Interviewer: The target is a four helix bundle protein from Bacteroidota. Its site is a mostly helical surface, mixing exposed hydrophobic side chains with charged and polar ones.

The target sequence: MKSELQITKPIADSIVKLCFDVLEFSKLYDQDTSNNPKKIFQCNDDIKEGLNWFIGSETNQEMNKNVRAYKQAVKNTLDVYKNLKISFSNKEKIISTLIDLNQHLTELEKQIK

The starting antibody Fv: VH: QVQLQESGAELVRPGASVKLSCKASGYTFLRYDMNWVKQRPGQGLEWIGNINPYSDKTNYNQKFKDKATLTVDKSSNTAYIQLSSPTSEDSAVYYCTRGDFIIDYWGQGTTLTVSA VL: DIQLTQSPALMSASPGEKVTMTCSASSSLTLIYWYQQKPRSSPKPWIYLYLNLISGVPARFSGSGSGTSYSLTISSMEAEDAATYYCQQLKRYTYTFGGGTKLELK

Modelled complex:
């Protein structure tokens, strides 16, 4: 019998798009490299790694593991942005996009039993 | 305006290590990965690898792991590819390209000729 | 070793004809991109995430995907569309290009 990966393509496509948006919005904020750039670069790397492992999933078991790890990276990134003391126009957009990304990952996790 | 200016054409003998450069301008260099792509005459495209200019973290196509070394100079916004022990199979156009996931800007290419 | 198979390797079309070329990916979760390259020029990004046109790409172009099969379609061939088209796959930090489809004006 099949133990195929079973996810909906629209949810997967949305997760990928939201990841791209987070990365691009974070790159548009660069008026000053002293602005906690180490934490932001690390967050971006963690989000990229989460996506790379997500799209590499070939079984429901791999997907479940990778989605759980990706959600943790998103949560850690969200905490970093929420604790930034500076204000900039993309901050709230990044935060809302991370919340949306986490919601999509959570919905996908429910579909994988 | 984003520009990737590659070094000029190179003619080298087999075995003589060569280093090609790509100077970036018009954007924040540290924010985007830099990729290198090989194209032999009349052939398709091969991704060689990339480098994160902030962390110096690299990813290589397994085919090129022992051939190519990718580095950056953060102070001059310049990316480099060094080719060890070149052979005629390394004769190609080498492109530097910018992008995380989406490769959106390409240099003009550097022609490398390895002749006996 | 991940392979990305493009077909056909070579095709011709007259002005106004519909053109379709295909790209077979390693899995259905693969990130697929398309590039256009004209002779003596660098490749240009054309389509990202298999269906999204890059800004400035004519609306006659479209991308689609189902399972592991992805396609680039030109609804009505124009002379300027003659080029080589490459698909590209990203999986686990590795970018792989297809062998290309050379599209000639008939």

How should we read the comparisons?

Designer: Every structure and every effect on binding comes from computation rather than measurement. Each round is compared with the baseline, the best design so far. Numbering is sequential along each chain. Antibody residues are marked heavy or light, and unmarked ones are the target's.

Interviewer: We begin with heavy Y to N at position 32, heavy D to H at position 100 and light L to K at position 49. What happens?

Designer: Together they are predicted to impair binding severely. In the baseline, heavy Y32 rests on K27, heavy D100 forms salt bridges with K27 and K48, and light L49 covers V16 and F20. The variant cannot be placed reliably, so its contacts offer no explanation.

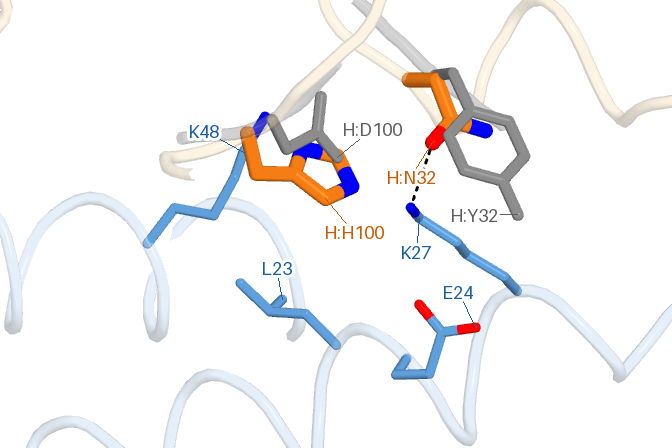
Heavy D to H at position 100 and Y to N at position 32 near K27 and K48, with old side chains gray, new ones orange and target residues blue. Throughout, dashed lines are the polar contacts of just the one model drawn; the text goes by what most predictions agree on, which may be fewer bonds.

Interviewer: What about heavy R to M at position 31, with light L to T at positions 29 and 31?

Designer: This set is predicted to diminish binding. Methionine keeps arginine's contacts with K27 and F41 and adds S26, but light T29 loses I55, light T31 loses V16, and the antibody shifts. Threonine may be too small and polar for that hydrophobic patch.

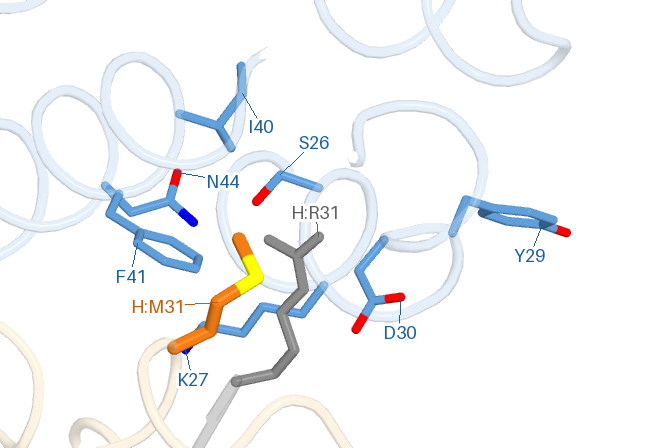
Heavy R to M at position 31, beside S26, K27 and F41.

Interviewer: And heavy D to M at position 100, with light S to Y at position 28?

Designer: The pair is predicted to impair binding. Light Y28 reaches M1 and L5, where serine only grazed K9. Heavy M100, however, trades both salt bridges for contact with L23, probably leaving the target's lysines poorly compensated.

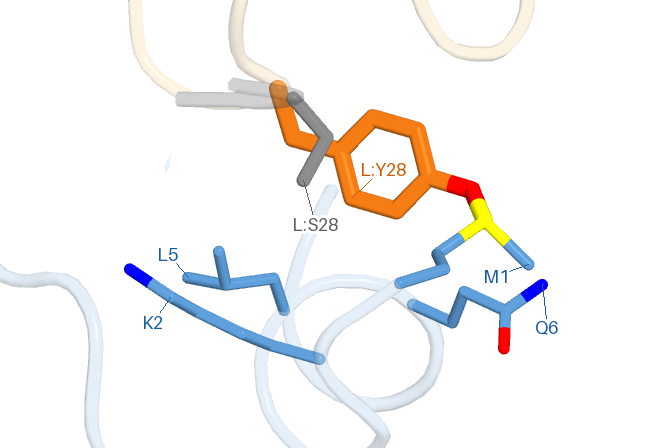
Light S to Y at position 28, near M1 and L5.

Interviewer: Next comes heavy F to H at position 101, with light L to M at position 29.

Designer: That is predicted to diminish binding. Histidine keeps F20 and L51 and hydrogen bonds to N52, but loses L23 and K48, while light M29 moves from I55 to I7. The new bond may not repay the lost packing.

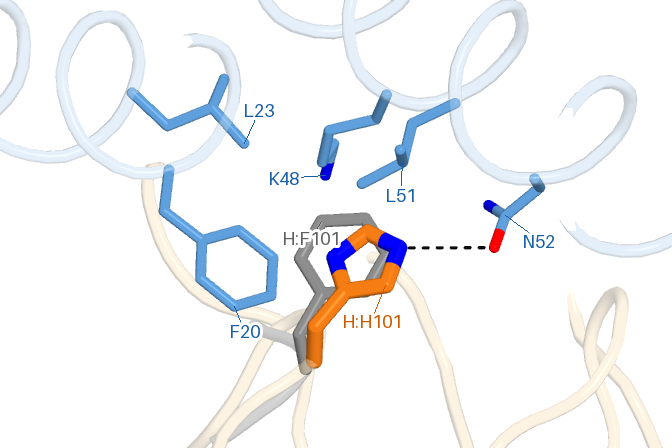
Heavy F to H at position 101, among F20, L51 and N52.

Interviewer: How about heavy N to D at position 52, heavy Y to F at position 54 and light Y to L at position 50?

Designer: The combination is predicted to impair binding. Heavy D52 replaces a hydrogen bond to D45 with a likely repulsion between acids. Light L50 still touches D13 but loses the bond to it and the K9 contact. Heavy F54 keeps F41 and adds K38, though its own effect is unresolved.

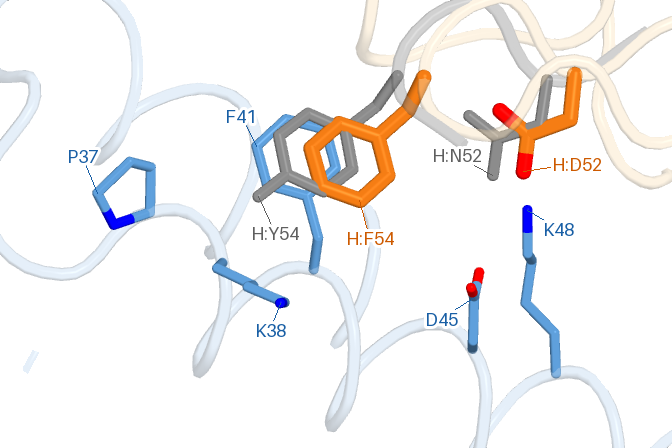
Heavy Y to F at position 54 and N to D at position 52, near K38, F41 and D45.

Interviewer: What of light T to Y at position 30 and light Y to H at position 93?

Designer: They are predicted to diminish binding. Unlike threonine, light Y30 engages A12, D13 and V16, hydrogen bonding to D13. But light H93 touches N52 without the former backbone bond, and light L29 leaves I55. Those losses may outweigh the gains.

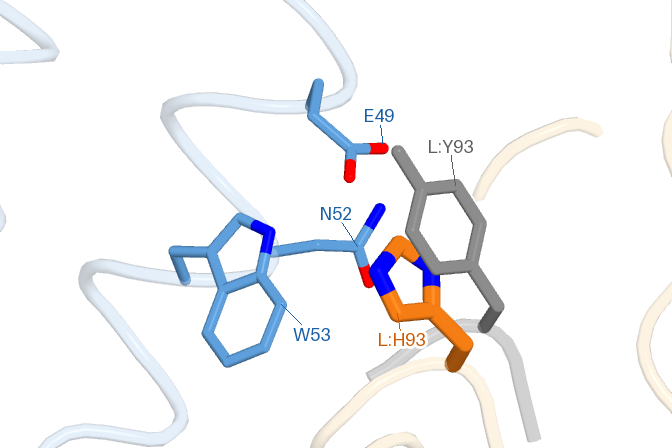
Light Y to H at position 93, beside E49, N52 and W53.

Interviewer: And light L to F at position 49, with light R to P at position 92?

Designer: This round is predicted to impair binding. Phenylalanine covers V16 and F20 as leucine did. Proline sits against N52, I55 and G56 but gives up arginine's W53 contact and its hydrogen bond to the G56 backbone, a plausible cost.

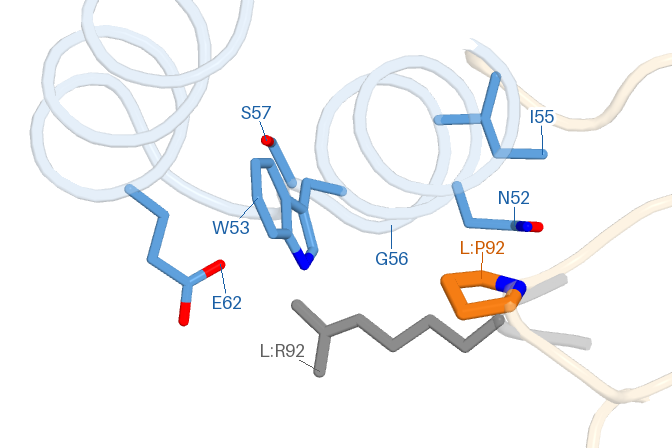
Light R to P at position 92, near W53, I55 and G56.

Interviewer: What does heavy Y to S at position 54 do alone?

Designer: It is predicted to diminish binding, so the starting design remains the baseline. Tyrosine lies against F41, whereas serine merely brushes D45. Since new light chain contacts do not compensate, a ring beside F41 seems valuable.

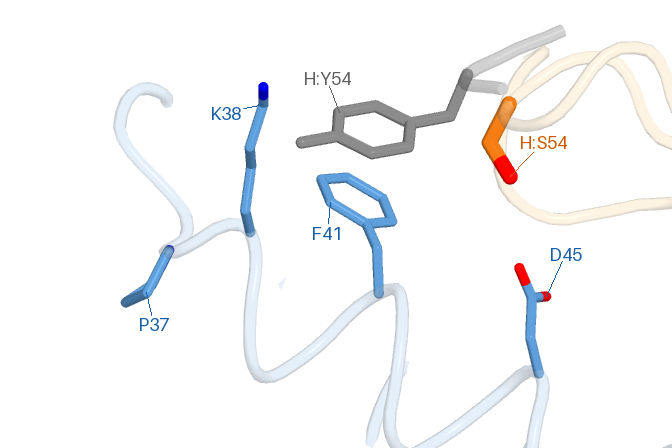
Heavy Y to S at position 54, near F41 and D45.

Interviewer: Now take heavy Y to F at position 54, with light L to Y at position 90.

Designer: This pair is predicted to boost binding, and both substitutions enter the baseline. Heavy F54 keeps F41 and adds K38 and Q42. Light Y90 settles against N52 and I55, which leucine scarcely reached, and hydrogen bonds to N52. Elsewhere, heavy R31 gains bonds to S26 and K48, while the salt bridges from heavy D33 to K48 and heavy D100 to K27 disappear. Neither substitution can be credited alone.

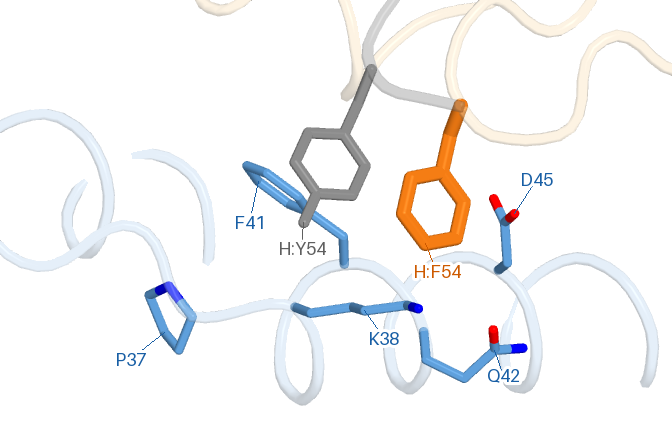
Heavy Y to F at position 54, beside K38, F41 and Q42.

Interviewer: What follows from heavy K to Y at position 57 and light Y to R at position 90?

Designer: They are predicted to impair binding sharply. Light R90 preserves the N52 bond but loses the ring's packing, suggesting that a bond alone is insufficient. Heavy Y57 finds no lasting partner where lysine skimmed E49, and heavy F54 loses K38.

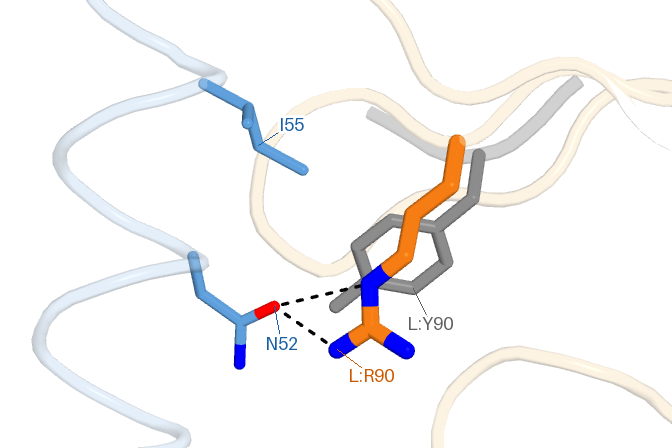
Light Y to R at position 90, near N52 and I55.

Interviewer: And heavy L to W at position 30, with light Y to E at position 50?

Designer: These are predicted to diminish binding. Tryptophan touches F41 just as leucine did. Glutamate forms a salt bridge with K9 but puts negative charge beside D13, tyrosine's hydrogen bond partner, and that repulsion may dominate.

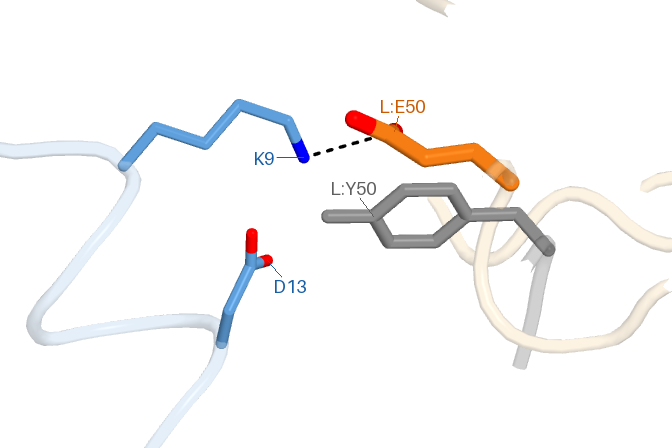
Light Y to E at position 50, beside K9 and D13.

Interviewer: What about light Y to F at position 50 by itself?

Designer: It is predicted to improve binding and joins the baseline. Without its hydroxyl, the ring gives up the D13 bond and K9 contact and lies along D13, V16 and K17. That packing may explain the gain, along with new contacts such as a heavy R31 backbone bond to N44.

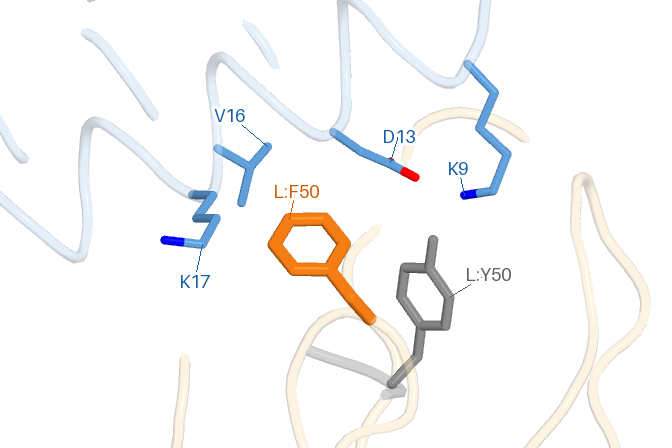
Light Y to F at position 50, among K9, D13, V16 and K17.

Interviewer: Next is heavy T to K at position 28, with light Y to W at position 33.

Designer: The pair is predicted to diminish binding greatly. Threonine hydrogen bonds to D30 and touches F41, while lysine hardly reaches D30 despite its opposite charge. Light W33 makes fuller contact with F20, but heavy R31 loses S26 and N44. Disruption of this heavy chain loop is a likely cause.

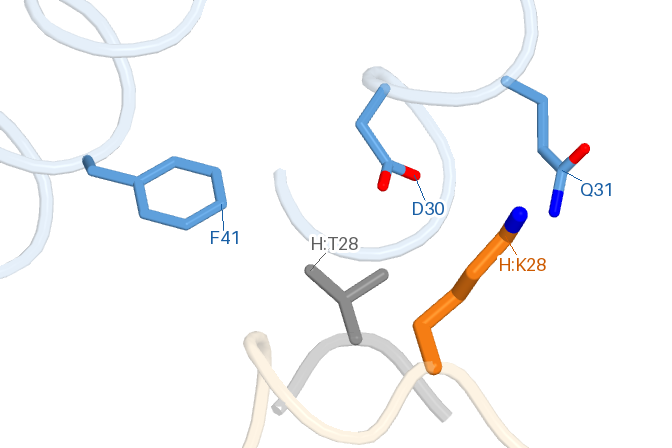
Heavy T to K at position 28, near D30 and F41.

Interviewer: How do light L to M at position 49 and light Y to F at position 93 fare?

Designer: They are predicted to impair binding. Methionine leaves F20 and only grazes D13. Phenylalanine lies against E49, N52 and W53 but lacks tyrosine's hydrogen bonds to the first two. Either loss could matter.

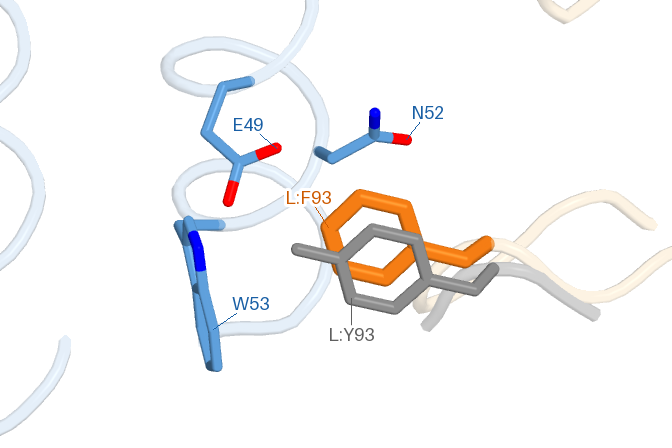
Light Y to F at position 93, beside E49, N52 and W53.

Interviewer: Consider heavy T to L at position 28, heavy Y to D at position 32 and heavy F to W at position 101.

Designer: That set is predicted to impair binding heavily. Tryptophan adds L23 and a bond to N52, but heavy L28 loses the D30 bond and F41, and heavy D32 nearly lets go of K27. Heavy R31 also sheds contacts, again suggesting a sensitive loop.

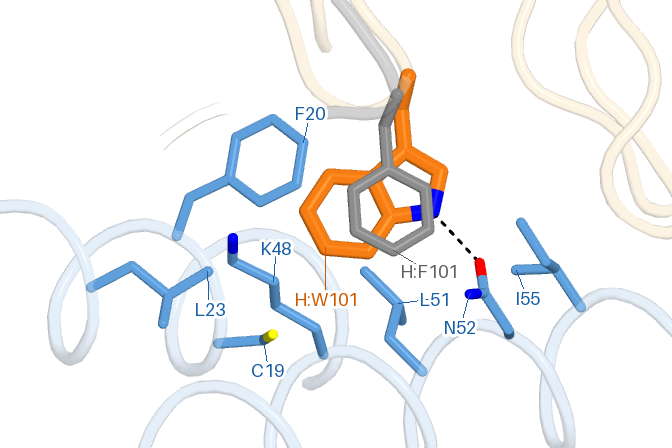
Heavy F to W at position 101, among F20, L23, L51 and N52.

Interviewer: And heavy I to G at position 102, light F to Y at position 50 and light Y to H at position 93?

Designer: Together they are predicted to boost binding, and all are kept. Glycine gives up isoleucine's F20 contact. Light Y50 regains K9 and the D13 bond, and light Y70 in the framework now bonds to K9. Light H93 retains the bonds to E49 and N52 and adds W53. The contacts do not single out a cause. Light F50 beat tyrosine in isolation, and light H93 appeared in a losing pair, so context may matter.

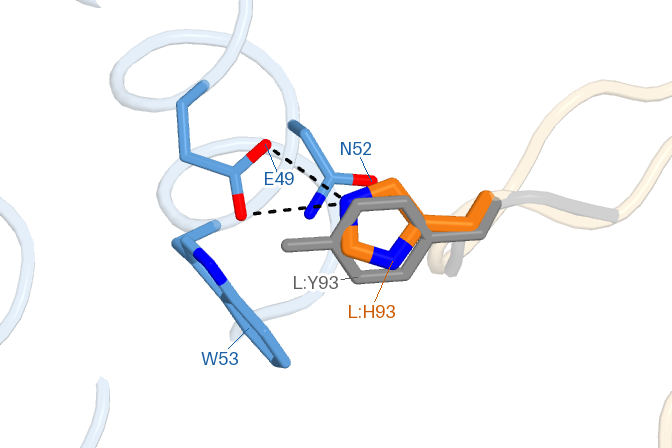
Light Y to H at position 93, near E49, N52 and W53.

Interviewer: Which design is best overall?

Designer: This latest baseline, which is predicted to improve binding greatly over the start. It carries heavy F54, heavy G102, light Y90 and light H93, with light position 50 back at its original tyrosine.

Its sequence: VH: QVQLQESGAELVRPGASVKLSCKASGYTFLRYDMNWVKQRPGQGLEWIGNINPFSDKTNYNQKFKDKATLTVDKSSNTAYIQLSSPTSEDSAVYYCTRGDFGIDYWGQGTTLTVSA VL: DIQLTQSPALMSASPGEKVTMTCSASSSLTLIYWYQQKPRSSPKPWIYLYLNLISGVPARFSGSGSGTSYSLTISSMEAEDAATYYCQQYKRHTYTFGGGTKLELK

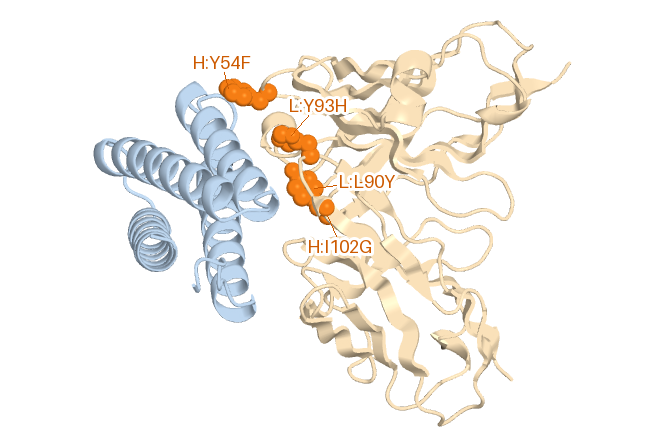
The final complex, with the target pale blue, the antibody pale orange and side chains that differ from the start as orange spheres.

Interviewer: So what does this target want from a binder?

Designer: The predictions favor hydrophobic cover for its exposed nonpolar patches: an aromatic ring at heavy 54 against F41, phenylalanine at heavy 101 against F20 and L51, and leucines at light 29, 31 and 49 over I55, V16 and F20. Light 50 suits an aromatic ring beside D13.

Around these, they favor matched polar partners. Heavy T28, heavy R31 and heavy Y32 hold the stretch around S26, K27 and D30, heavy N52 bonds to D45, and heavy D100 pairs with K48. Rings able to hydrogen bond at light 90 and 93 engage N52, while light R92 reaches the G56 backbone and E62.

They disfavor acids beside D13 or D45, small or polar replacements on the hydrophobic patches, and disturbance of the loop around heavy R31. Most substitutions came in groups, so these preferences are largely inferences, with the most direct support at heavy 54 and light 50.